# Changing a nanobody's interface with a TIR domain-containing protein

The target is a TIR domain-containing protein from Alphaproteobacteria.

Target sequence: MGAHVFLSYASADRALADEITRSLGEAGLTVTRPDTIAAPTDGPSLDALKTALTNADVMIAIVPPTGTPGSNNVSFEVGAADALDKPVVAVTNDVSDAIDFGRFQPVSAKDLPDLVRHVRALLKGQ

Starting nanobody, numbered sequentially rather than by an antibody scheme: EVQLVESGGGLVQAGGSLRLSCVASGIFLRDSFNAWYRQPPGNERDWVATIFNGGTVYADSVKGRFTVSRDNAKNTLYLQMNSLEPEDTATYYCWDFDRNIWGQGTLVTVSS

This is the structural model for those sequences.
Amino acid sequence: MGAHVFLSYASADRALADEITRSLGEAGLTVTRPDTIAAPTDGPSLDALKTALTNADVMIAIVPPTGTPGSNNVSFEVGAADALDKPVVAVTNDVSDAIDFGRFQPVSAKDLPDLVRHVRALLKGQ
Amino acid sequence: EVQLVESGGGLVQAGGSLRLSCVASGIFLRDSFNAWYRQPPGNERDWVATIFNGGTVYADSVKGRFTVSRDNAKNTLYLQMNSLEPEDTATYYCWDFDRNIWGQGTLVTVSS
Repeated sequence: MGAHVFLSYASADRALADEITRSLGEAGLTVTRPDTIAAPTDGPSLDALKTALTNADVMIAIVPPTGTPGSNNVSFEVGAADALDKPVVAVTNDVSDAIDFGRFQPVSAKDLPDLVRHVRALLKGQ
Repeated sequence: EVQLVESGGGLVQAGGSLRLSCVASGIFLRDSFNAWYRQPPGNERDWVATIFNGGTVYADSVKGRFTVSRDNAKNTLYLQMNSLEPEDTATYYCWDFDRNIWGQGTLVTVSS
């Protein structure tokens, strides 16, 4: 209740991001989706990303297919969240296309209620 | 008091390799989120690669050619650059996310 989710995604995954945002909102979670943070090239952009991630309780990253425009931004944001000790949930439509994030195992986007339960369980463990 | 110092840049022929180093002082790099960026002549600074707890990630343009690593005992971040192309010509910077600190940069020039 009142928890903040930072949703990281590449533009090609916008439709899934909208679905996830809707499902999380129905569950009472606030979602932040700042696209300009994804490419920090100077101090103000980096400060904005750090502020948004600091304020988030969890990140959901939609894992883009390899070579997808914007995939660099998702990868960067996941690393930043990890550095700030924020929990990260990696989500994919097709696990065969997932970027290997090592310890972040993908969760299927095909069952959004399950994703919401996973996120809530993670938040309660905080 | 806190500094990041890059070295290892230089002139190299296309297809060649270079290894860049970034030595940190005043802080420890272990468990940090660190990145390499590059600024091609006359262009904005671009992200290249990141190392963080449990992994590494790369920009699509360098994936498979560049490898970022960290030696915690030497407090040094590395960028191994293979199969260099003229488009890789840039000043390369290391960066520490938590402190928002940049190094001075090291110039890499890749000739045809």

All structures and outcomes here are predicted rather than measured, and real binding may differ.

## Round 1: A to G at position 59

The binder's A59, in CDR2, only grazes the target's N72, and glycine removes its methyl group. The variant underperforms the starting design in silico, so the start remains the reference, the best design so far.

No reliable binding pose emerges. So faint a contact hardly explains this, though glycine may loosen the local backbone.

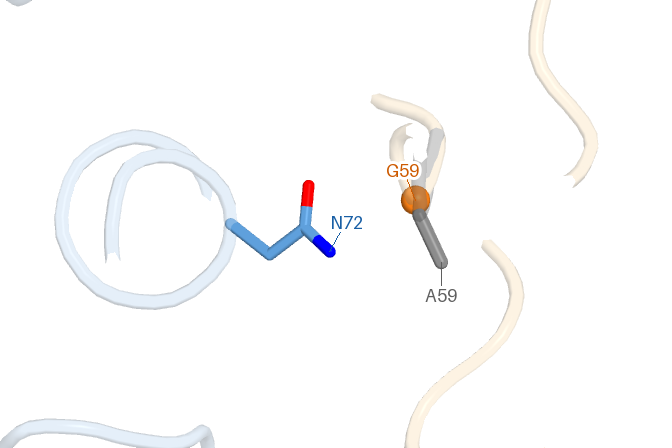
A to G at position 59 near target N72, with the old side chain gray, the new one orange and target residues blue. Dashes in these pictures mark polar contacts in a single prediction; the description keeps to bonds found in a majority of the models.

## Round 2: F to N at position 97

In CDR3, the binder's F97 rests against target K50, A80 and L84. Asparagine in its place is disfavored by the calculation, and F97 stays.

The variant cannot be placed on the target with confidence. A small polar amide is probably a poor substitute for a ring lying against nonpolar side chains and the hydrocarbon stem of a lysine.

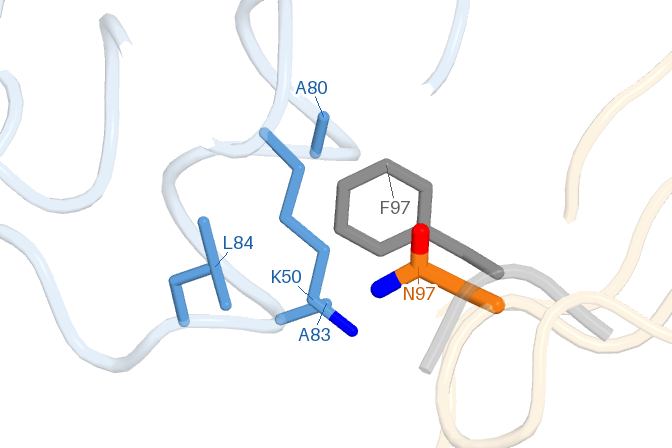
F to N at position 97, overlaid on the reference pose, with target K50, A80, A83 and L84.

## Round 3: N to R at position 100

The binder's N100, also in CDR3, brushes target G43, L46 and D47. Arginine brings length and a positive charge. The calculation disfavors it, and the reference is unchanged.

The resulting pose is uncertain. Although the target's D47 offers an opposite charge, there may be too little room for so long a side chain.

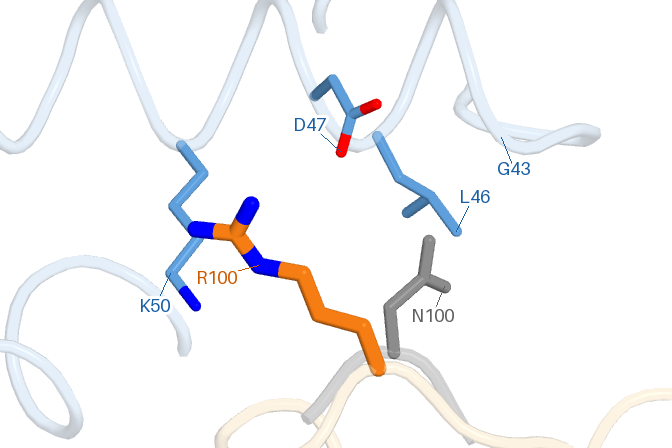
N to R at position 100, overlaid on the reference pose, with target G43, L46, D47 and K50.

## Round 4: F to E at position 52, N to Y at position 53, F to P at position 97

In CDR2, the binder's F52 lies against target G79 and D82, while N53 scarcely reaches that same aspartate. The binder's F97 covers target K50, A80 and L84. Changed together, the three give a variant that underperforms in silico, and none is kept.

There is no dependable pose to inspect. Glutamate might repel the target's D82, and proline removes a ring while constraining CDR3, but no single change can be blamed.

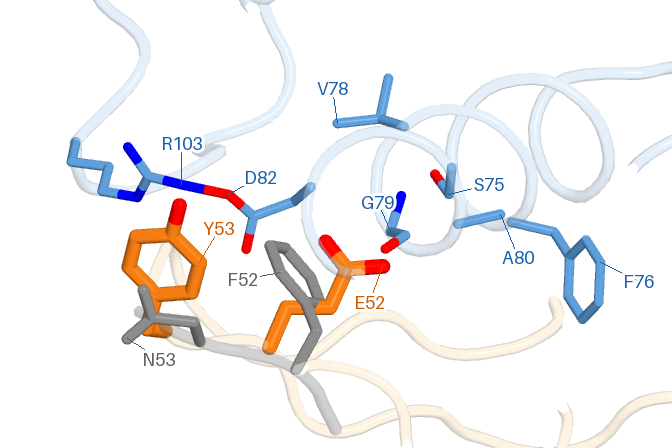
N to Y at position 53 and F to E at position 52, overlaid on the reference pose, with target residues including G79, D82 and R103.

## Round 5: F to R at position 33, D to Q at position 98, N to I at position 100

The binder's F33, in CDR1, sits on target F76, G79, A80 and A83. Its D98 makes a backbone hydrogen bond to target K50, and its N100 skims target G43, L46 and D47. This combination is disfavored by the calculation and is dropped.

The new contacts cannot be assigned. Putting a charged arginine on a nonpolar patch is a plausible cost, though the other changes may contribute.

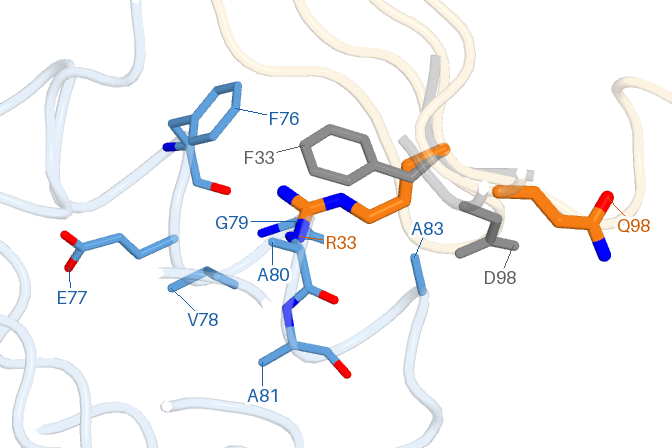
F to R at position 33 and D to Q at position 98, overlaid on the reference pose, with target residues including F76, G79, A80 and A83.

## Round 6: F to N at position 33

Here the binder's F33 changes alone, replacing the ring on target F76, G79, A80 and A83 with an amide. In silico the variant underperforms, leaving the reference in place.

No convincing complex is predicted. The target's glycine and alanines form a low, nonpolar stretch of helix, which probably offers asparagine few hydrogen-bond partners.

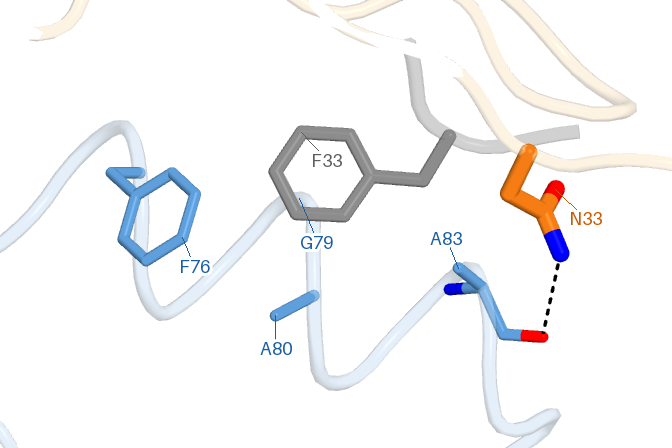
F to N at position 33, with target F76, G79, A80 and A83.

## Round 7: F to V at position 33

Valine puts a small hydrophobic group where the binder's F33 meets target F76, G79, A80 and A83. The calculation disfavors the change, and phenylalanine is retained.

Again the pose is unresolved. Taken with asparagine, this suggests that the site needs the reach and flat face of a ring as well as nonpolar character.

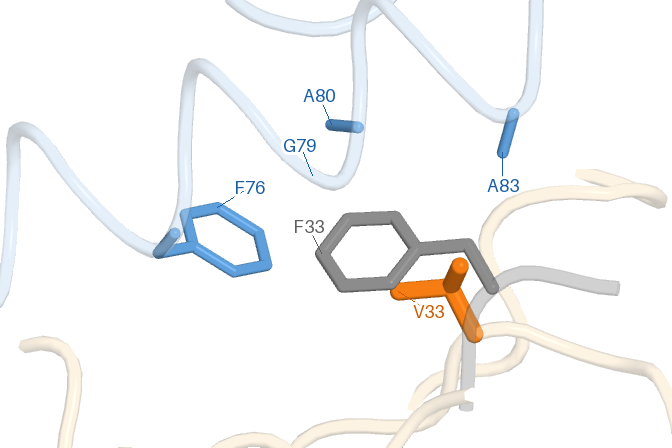
F to V at position 33, with target F76, G79, A80 and A83.

## Round 8: D to W at position 98

The binder's D98 engages target K50 through a backbone hydrogen bond. With tryptophan here, the design outperforms the start in silico and becomes the reference.

W98 preserves that bond and adds packing against target A83 and L84. Elsewhere, binder Y37 gains packing on target P40, and binder F97 and N100 settle against target L46. The likely lesson is that a residue bonded through its backbone can change its side chain to cover nearby nonpolar surface.

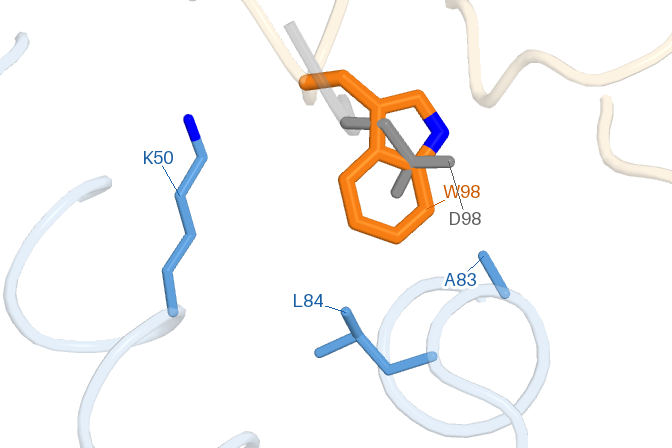
D to W at position 98, with target K50, A83 and L84.

## Round 9: N to D at position 100

In the reference, binder N100 leans on target L46. Aspartate has nearly the same shape but carries a negative charge. It is strongly disfavored by the calculation, so N100 stays.

The prediction yields no trustworthy pose. A charge may be costly to strip of water beside a leucine, which would also fit the result for arginine.

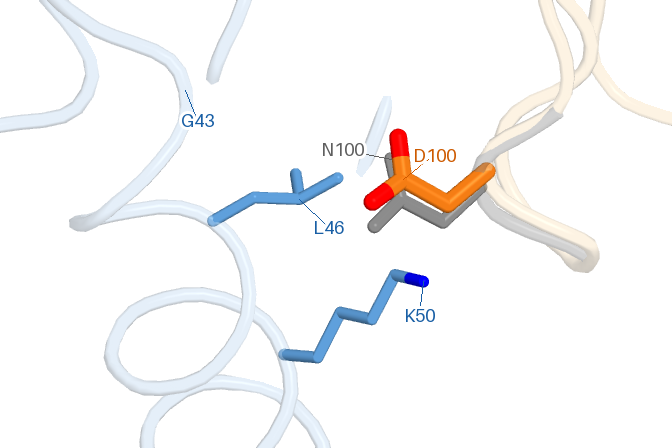
N to D at position 100, with target G43, L46 and K50.

## Round 10: V to W at position 57

The binder's V57, in CDR2, contacts target S75, and tryptophan greatly enlarges it. The variant underperforms by a wide margin in silico and is set aside.

Its placement on the target is unclear. One possibility is that the indole cannot fit within this version of CDR2, which already carries the bulky F52.

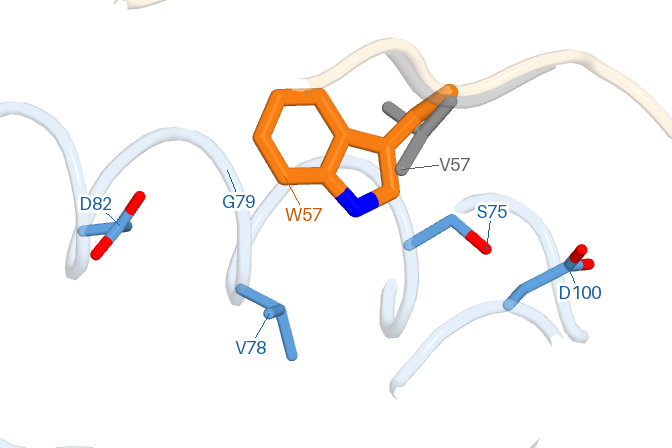
V to W at position 57, overlaid on the reference pose, with target S75, V78, G79, D82 and D100.

## Round 11: W to L at position 95

The binder's W95, in CDR3, touches both L46 and F76 of the target. The calculation disfavors leucine here, and the reference holds.

No firm pose is available. Leucine is hydrophobic, but is probably too small to span these two helical target residues as the indole does.

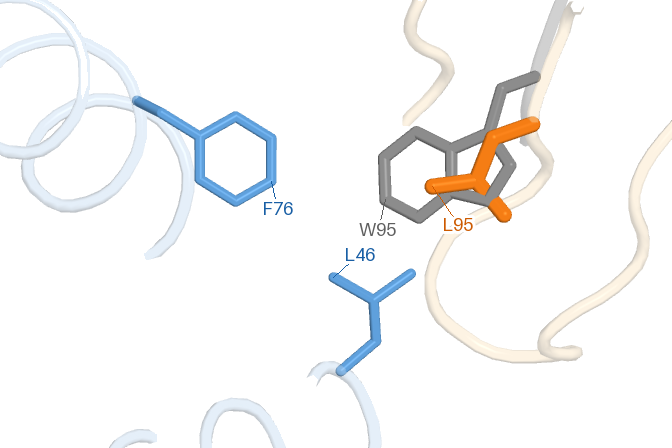
W to L at position 95, with target L46 and F76.

## Round 12: D to Y at position 31

The binder's D31 lies in CDR1 and has no persistent contact with the target. Tyrosine at this position underperforms heavily in silico and is not carried forward.

The pose becomes unreliable, and the contacts do not explain why. An indirect effect on the loop that presents the binder's F33 is possible.

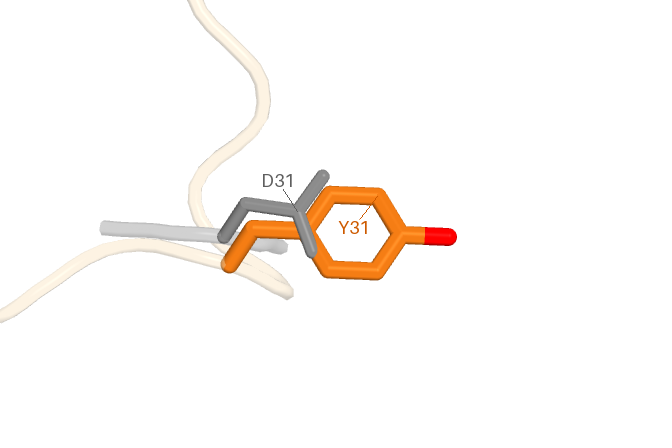
D to Y at position 31, with no target residue near enough to be drawn.

## Round 13: F to L at position 52

Leucine replaces the binder ring that lies against target G79 and D82. The calculation disfavors this sharply, so the reference keeps F52.

With no secure pose, the reason is tentative. A branched side chain may cover the helix surface at a glycine less well than a flat ring, and nothing else in this variant compensates.

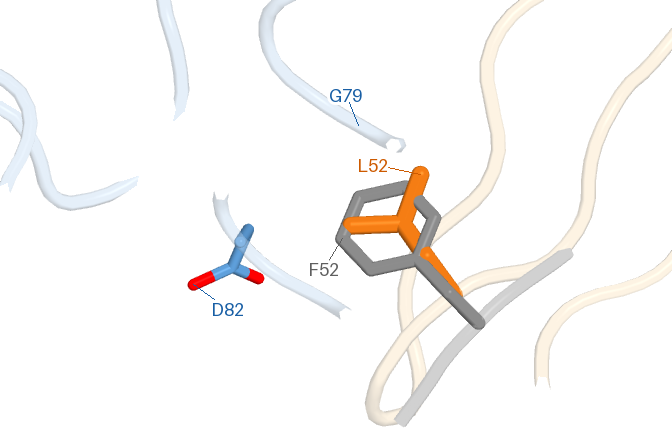
F to L at position 52, with target G79 and D82.

## Round 14: F to S at position 52, N to H at position 53, V to W at position 57

Three CDR2 residues change at once. In the reference, binder F52 meets target G79 and D82, binder N53 has no steady partner, and binder V57 touches target S75. The combination is favored by the calculation, and all three changes enter the reference.

S52 and H53 both contact target A83, and H53 hydrogen-bonds to target D85. W57 spreads across target V78, G79, F101 and F104. Binder W102 gains contact with target T41, while binder W47, F97 and W98 lose their respective contacts with target A39, A80 and A83.

Recall that W57 alone is strongly disfavored. Plausibly, serine frees space and the indole takes over the covering of target G79 from the old phenylalanine. Since histidine arrives too, the credit belongs to the set.

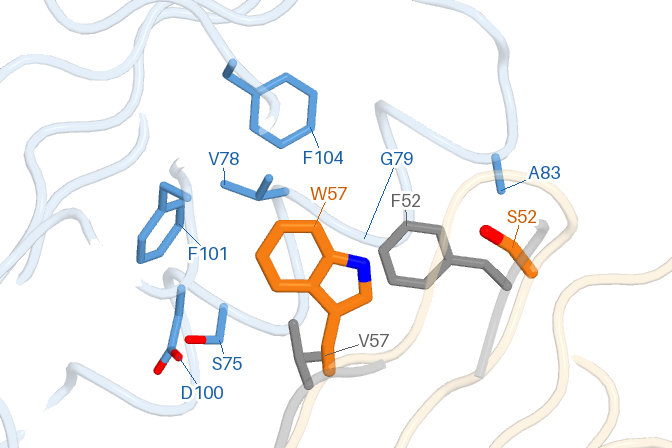
V to W at position 57 and F to S at position 52, with target residues including V78, G79, A83, F101 and F104.

## Round 15: G to R at position 54

The binder's G54, in CDR2, forms a backbone hydrogen bond with target R103. The arginine variant outperforms the reference in silico and replaces it.

R54 lies along target D82 and forms salt bridges with both D82 and D85. Pairing with these acids seems to outweigh the nearby positive charge of target R103. Binder T50 also gains packing on target F76, while binder Y37 and W102 lose contact with target T41.

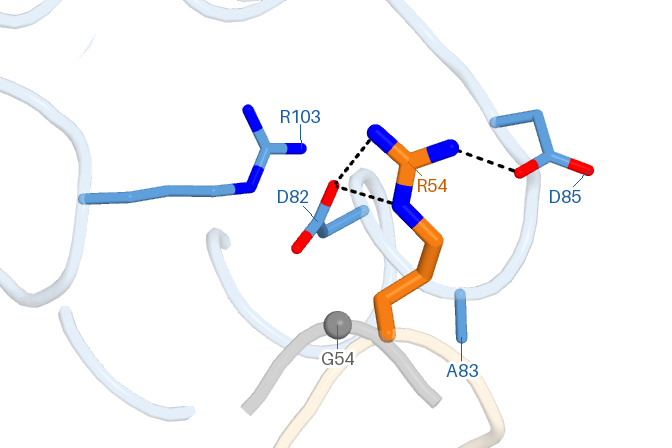
G to R at position 54, with target D82, A83, D85 and R103.

## Round 16: F to L at position 33, R to L at position 54, A to V at position 59

Binder F33 covers target F76, G79, A80 and A83, binder R54 pairs with target D82 and D85, and binder A59 just reaches target N72. With all three replaced, the design greatly underperforms in silico, and the reference stands.

The variant has no well-defined pose. Losing both the ring and the salt bridges is a likely cause, but the individual effects cannot be separated.

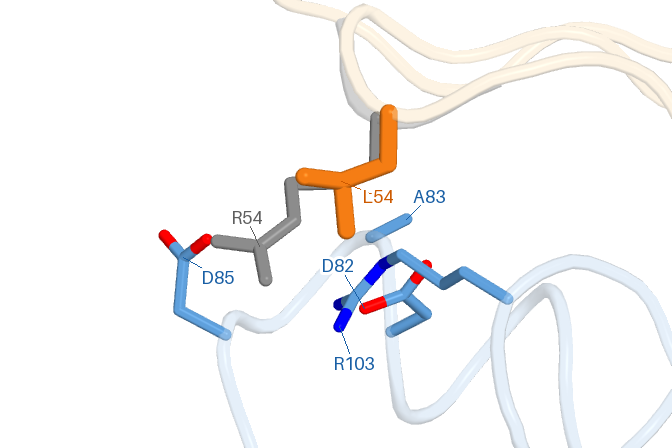
R to L at position 54, overlaid on the reference pose, with target D82, A83, D85 and R103.

## Round 17: G to S at position 55

The binder's G55, in CDR2, makes no lasting contact with the target. Serine adds a small side chain with a hydroxyl group. The calculation favors this change, and it is kept.

S55 hydrogen-bonds to target D82. Binder Y37 also gains packing on target A39, as does binder F97 on target L46 and F76. Serine probably helps by giving the aspartate another partner without crowding the loop.

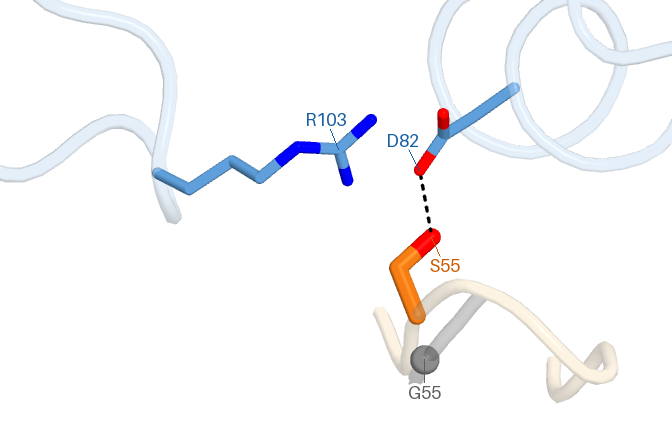
G to S at position 55, with target D82 and R103.

## The final design

The best design overall is the one from round 17: EVQLVESGGGLVQAGGSLRLSCVASGIFLRDSFNAWYRQPPGNERDWVATISHRSTWYADSVKGRFTVSRDNAKNTLYLQMNSLEPEDTATYYCWDFWRNIWGQGTLVTVSS

It carries S52, H53, R54, S55 and W57 in CDR2, and W98 in CDR3. It far outperforms the starting design in silico, and its interface is predicted with confidence.

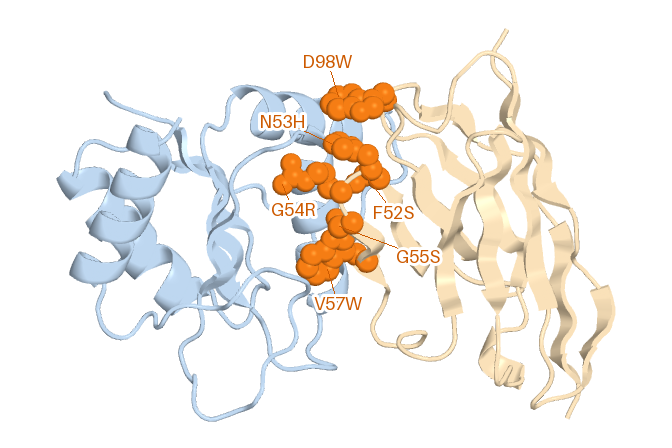
The whole final complex, with the target pale blue, the binder pale orange and the side chains that differ from the start as orange spheres.

## What this target wants from a binder

The predictions favor broad aromatic side chains over the target's nonpolar helical surface. Binder F33 covers target F76, G79, A80 and A83, while binder W95 and F97 both reach target L46 and F76. Binder W98 adds packing on target K50 and L84 while keeping a backbone hydrogen bond. The framework also takes part, with binder Y37 and W47 against target A39 and binder D60 hydrogen-bonded to target G67, S71 and N72, though these positions are untested.

At the target's acidic D82 and D85, the predictions favor a positive charge and hydrogen-bond donors, supplied by binder R54, H53 and S55. A tryptophan at binder position 57 reaches target V78, F101 and F104, but is favored only in the company of S52 and H53, so these neighbors are best considered together.

The predictions argue against smaller or polar replacements for the binder's rings at positions 33, 95 and 97, against either charge at position 100, and against leucine at 52 or tryptophan at 57 as lone changes. They also favor keeping binder D31 over tyrosine and A59 over glycine: a residue with little or no target contact is not necessarily free to change.